The target is an RNA-directed DNA polymerase from aphids (Aphididae), or possibly one domain of it.

Target sequence: MVTSKKDLGVIFCSDLNFHNHIESICCRAFKTLGFVIRTLKNFKLATSLKTLYCSLVKSLLEYASVIWDPYTTADSSHLEQVQRRFFSSAANILGIQHNKHDYLSVSNKLGLISLVDRRMTANLMFLSKLINDSIDAPSLLSQVNFRVPPRSSRSCFPFLIPFHYTNYGKNNPIDRMMRLANEHPTLFSL

Starting binder sequence: SEERIRELERAIRRIEANRDIASKELLRLIAENGEARPELEKAYRMVMSLFNDMIADLRFAVRMAQ

Every structure described here, and every rise, fall or lack of change in affinity, is a computed estimate rather than a measurement.

The first mutant, E7->L + V47->L, leaves predicted affinity about the same. On the binder's first helix, E7 has no stable contact with the target, and leucine there only grazes target I135 and L140. On the second helix, L47 rests against target F35 and L56 just as valine does, which suggests that this hydrophobic patch accepts either side chain. Elsewhere, binder E3 gains hydrogen bonding to target S139 and binder R6 to the backbone of target D136, while binder F51 loses contact with target S55. These shifts bring no clear benefit, and the starting design remains the best so far.

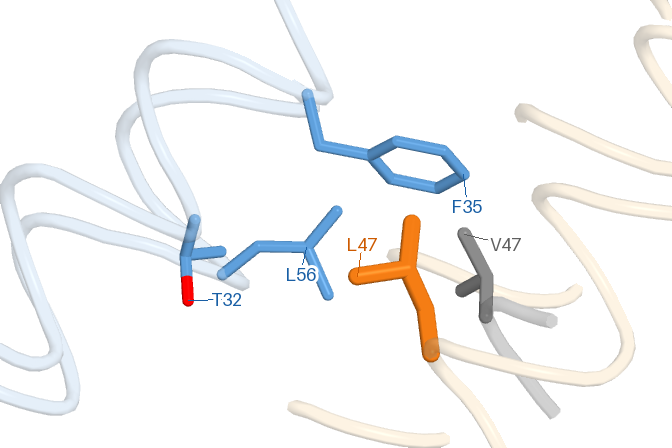
V47->L beside target T32, F35 and L56, with the old side chain in gray, the new one in orange and target residues in blue. The close-ups each come from a single predicted structure, whose polar contacts are dashed; the description keeps to bonds found in a majority of the models.

With A43->V + M48->Q, predicted affinity decreases. Both positions are on the second helix, where A43 lies against target F35 and M48 has no lasting partner on the target. The mutant cannot be placed reliably, so its new contacts are unknown. A branched valine may crowd the space that alanine fills, but the change at position 48 could also be responsible. Neither is kept.

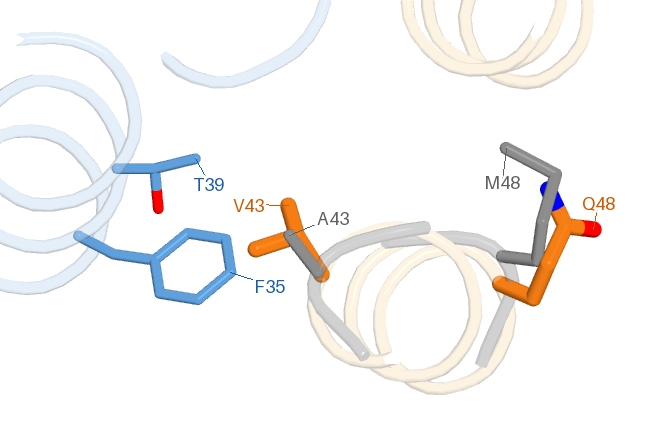
A43->V + M48->Q, shown with target F35 and T39.

R4->G + N18->E lowers predicted affinity. In the starting design, these first-helix residues reach separate parts of the target: R4 forms a salt bridge with target D7, and N18 sits against target S55. The mutant's binding position is uncertain. Glycine cannot make the salt bridge and tends to destabilize helices, while glutamate puts a charge at a previously neutral contact. Either could explain the loss, and both are dropped.

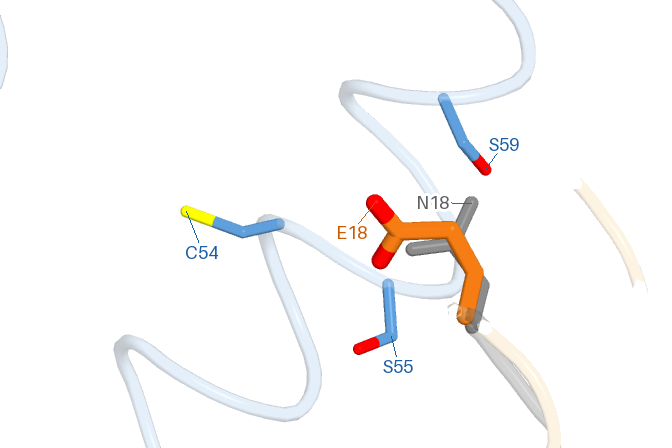
N18->E near target C54, S55 and S59.

For L8->M + A22->L, both on the first helix, predicted affinity decreases. Binder L8 makes a hydrophobic contact with the target's own L8, and binder A22 just brushes target L52 and S55. No dependable arrangement emerges for the mutant. A light contact does not necessarily mean there is room to grow, so leucine may be too large at position 22, although the more flexible methionine at position 8 may matter too.

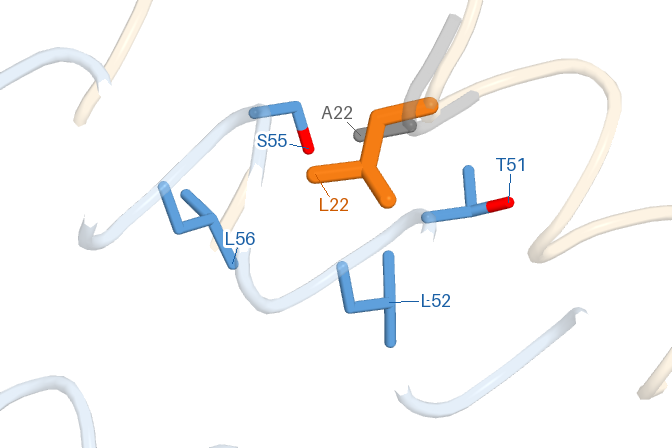
A22->L among target T51, L52, S55 and L56, with the mutant overlaid on the earlier design's pose.

The mutant A22->I + R37->W brings a decrease in predicted affinity. It enlarges the alanine beside target L52 and S55, and replaces a second-helix arginine that only skims target F43. The resulting complex is too uncertain to show whether tryptophan reaches that aromatic ring. Both larger residues tried at position 22 accompany a loss, consistent with tight space there, but neither is tested alone.

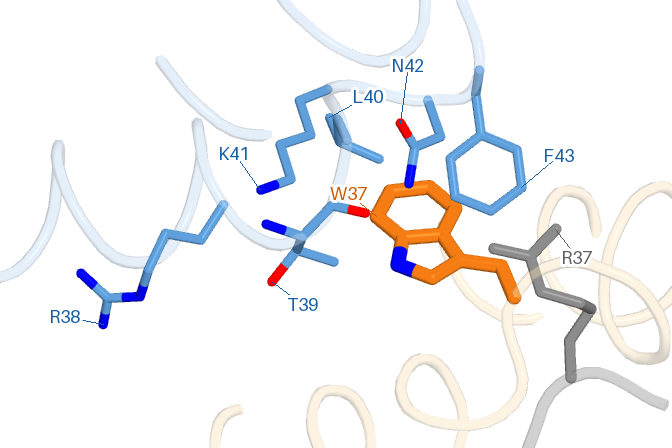
R37->W beside target residues R38 through F43, with the mutant superimposed on the earlier design's pose.

With N18->T + E25->Y, predicted affinity decreases. On the first helix, N18 touches target S55, while E25 hydrogen-bonds to target S48 and lies against S48 and T51. The mutant's contacts cannot be assigned with confidence. Tyrosine may be a poor substitute for the carboxylate's hydrogen bond, and threonine may fit differently against S55. Both changes are discarded.

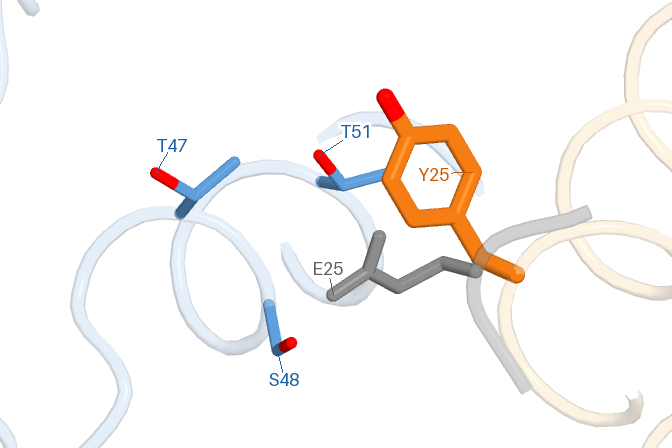
E25->Y near target T47, S48 and T51.

When R6->K + L40->Y is introduced, predicted affinity goes down. Binder R6, on the first helix, has only a glancing contact with target D136, whereas binder L40, on the second, nestles against target F43. The mutant has no trustworthy placement. Tyrosine's bulk and polar hydroxyl may suit this site less well than leucine does, though the milder arginine-to-lysine swap cannot be ruled out as a cause.

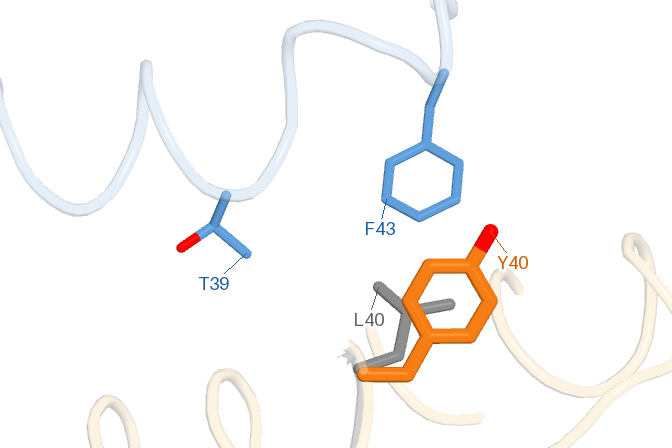
Binder L40->Y beside target T39 and F43.

E25->R on its own decreases predicted affinity, so here the loss belongs to a single change. Glutamate can accept a hydrogen bond from target S48, whereas arginine is longer, positively charged and a hydrogen-bond donor. Although the mutant's placement is unresolved, the result suggests that the surface around target S48 and T51 prefers the carboxylate, which also fits the earlier result with tyrosine at this position.

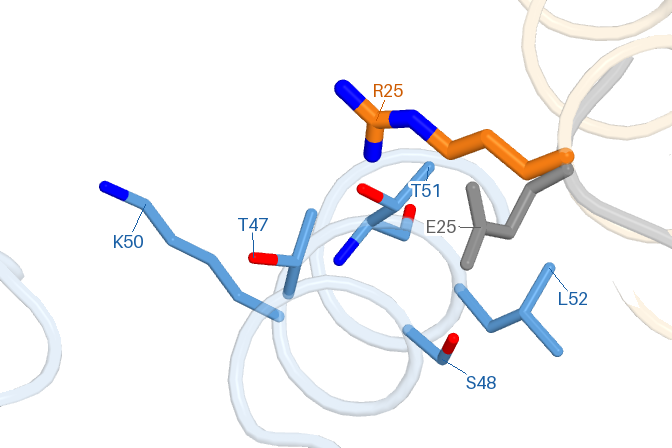
E25->R near target T47, S48, K50, T51 and L52, with the mutant overlaid on the earlier design's pose.

L8->N + L40->E reduces predicted affinity. These binder leucines cover target L8 and F43 respectively, and without them no reliable complex is modelled. Polar or charged side chains are costly to remove from water and offer little to a hydrophobic partner, which plausibly explains the loss. The starting design is still the best so far.

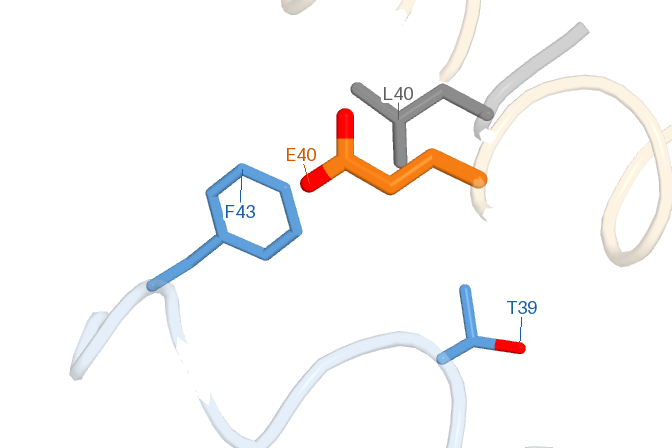
Binder L40->E near target T39 and F43, with the mutant placed on the earlier design's pose.

With R4->K + L58->F, predicted affinity increases. Lysine preserves the salt bridge to target D7 and also leans against target L8. On the second helix, L58 has no persistent target contact, but phenylalanine reaches target Y63, a chemically suitable partner for an aromatic ring. Either new contact may contribute. Both changes are carried forward in the new best design so far.

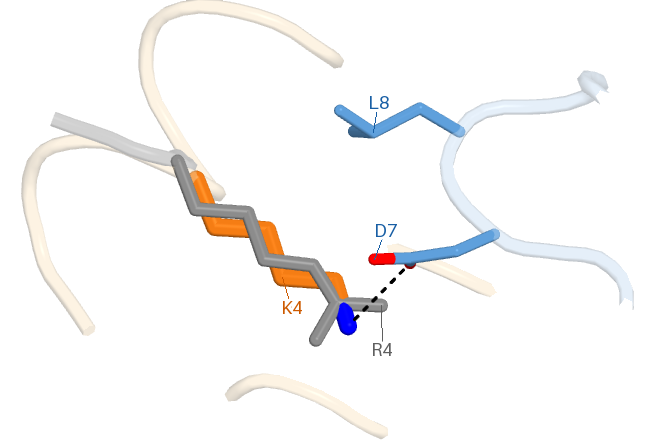
R4->K beside target D7 and L8.

Adding E3->H + L29->M to the first helix raises predicted affinity. E3 is only marginally in touch with target D136, and histidine makes no stable contact. L29 just reaches target L40, L45 and S48, whereas methionine settles against target L40 and F43. Its flexible, unbranched chain may fit this hydrophobic cluster better, although the pair does not isolate that effect. Both changes are kept.

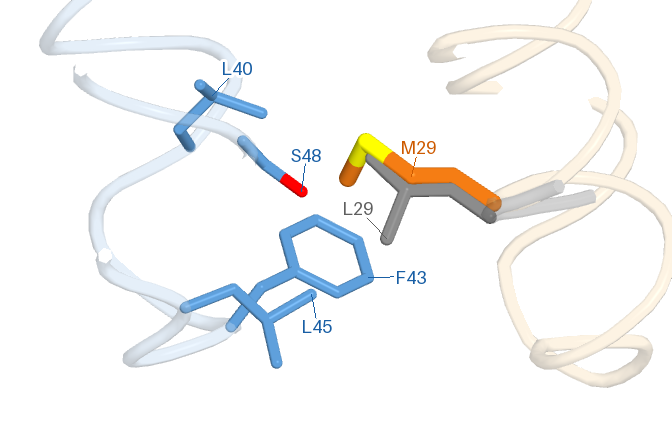
L29->M among target L40, F43, L45 and S48.

E25->N + L40->F causes a large decrease in predicted affinity. It alters both the glutamate bonded to target S48 and the leucine against target F43, and the mutant finds no convincing binding position. Asparagine may be too short to replace glutamate, and phenylalanine may have an unsuitable shape despite being hydrophobic. The best design so far keeps E25 and L40.

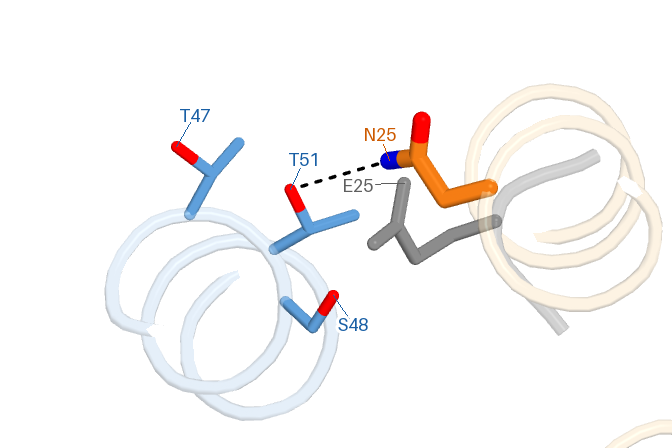
E25->N beside target T47, S48 and T51.

For K4->E + M46->W, predicted affinity decreases. The salt bridge to target D7 gives way to neighboring negative charges, a likely source of repulsion. On the second helix, tryptophan contacts target F35 as methionine does. Binder A43 also gains contact with F35, while binder F51 loses target S55. The charge reversal is the most direct explanation and agrees with the glycine result, but tryptophan's share is unknown. Neither change is retained.

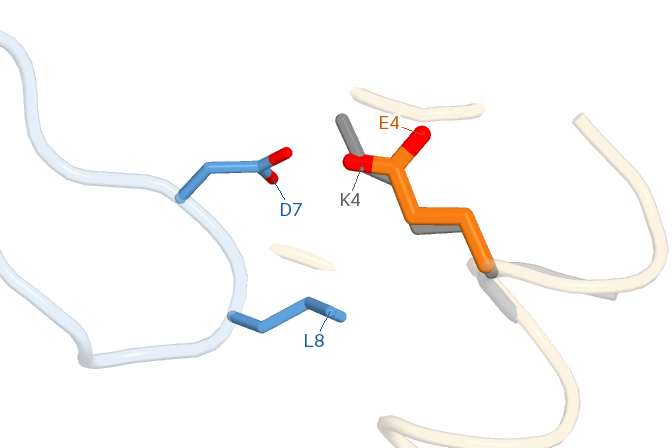
K4->E next to target D7 and L8.

The single change D57->P increases predicted affinity and is carried forward. Neither residue at this second-helix position has a steady partner on the target, but neighboring binder F58 gains contact with target G9. Proline usually disrupts helices, so a local adjustment may bring the phenylalanine closer. The contacts do not establish that mechanism.

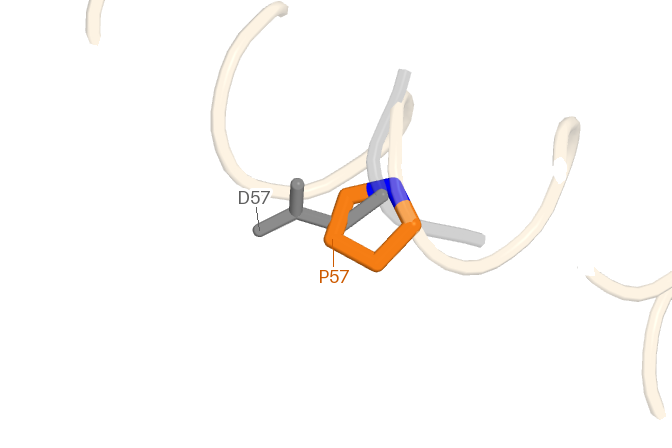
D57->P on the binder, with no target residue near enough to be drawn.

With M46->K + M64->Q, both on the second helix, predicted affinity rises. Lysine keeps methionine's contact with target F35, and position 64 has no stable target contact before or after. Lysine can lay its hydrocarbon chain along an aromatic ring or attract it through its charge, but the unchanged contacts leave the gain unexplained. This mutant becomes the best design so far.

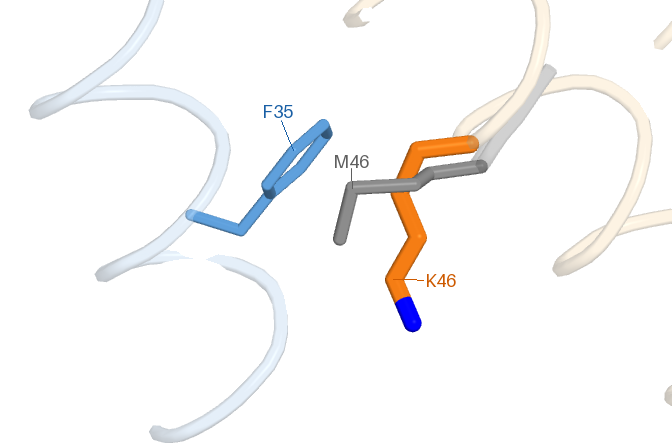
M46->K beside target F35.

L40->Q + F58->Q sharply decreases predicted affinity. Binder L40 covers target F43, and binder F58 now lies across target L8, G9 and Y63. The mutant cannot be positioned with confidence. Polar glutamines probably weaken hydrophobic contacts at both ends of the interface, though their separate costs are unknown. Both are rejected.

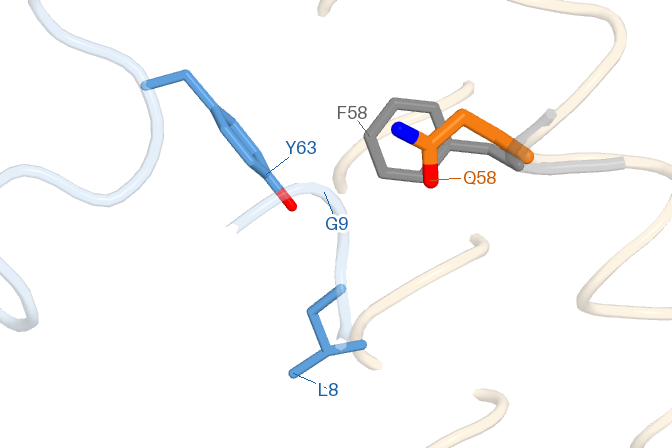
F58->Q near target L8, G9 and Y63, with the mutant overlaid on the earlier design's pose.

The best design overall carries E3->H + R4->K + L29->M + M46->K + D57->P + L58->F + M64->Q. Its predicted affinity is far higher than that of the starting design, and its interface is modelled with confidence.

Final binder sequence: SEHKIRELERAIRRIEANRDIASKELLRMIAENGEARPELEKAYRKVMSLFNDMIAPFRFAVRQAQ

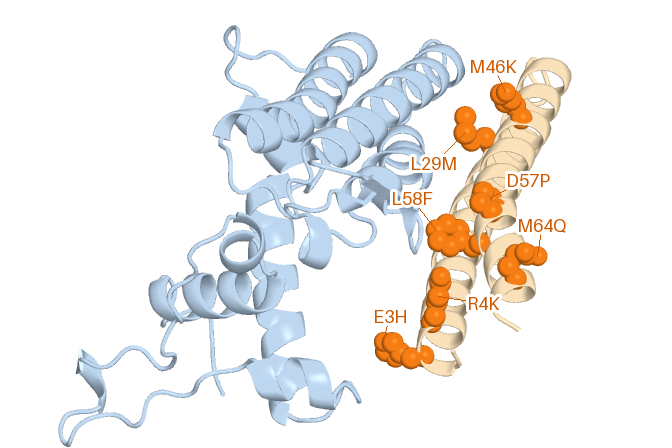
The final complex, with the target in pale blue, the binder in pale orange and side chains that differ from the start as orange spheres.

The predictions favor a binder that covers this target's hydrophobic patches with well-fitted side chains. At one end, binder M29 meets target L40, F43, L45 and S48, while binder N33, A36 and L40 also gather around F43. In the middle, binder K46, V47 and L50 cover target F35, binder V47 and F51 meet target L56, binder L26 meets target L52, and binder N18 and F51 touch target S55. At the other end, the aromatic binder F58 spans target L8, G9 and Y63, supported by binder L8, A11 and R14, with proline favored beside it at position 57.

The favored polar partners are a positive residue at binder position 4 for target D7 and glutamate at position 25 for target S48. The predictions argue against replacing E25 and, less firmly because the evidence comes from paired changes, against removing or reversing the charge at position 4, enlarging A22 or A43, or replacing binder L8, N18, L40 or F58. At binder position 40, mutants with aromatic and polar replacements alike fare worse, which suggests that shape matters there as well as hydrophobicity.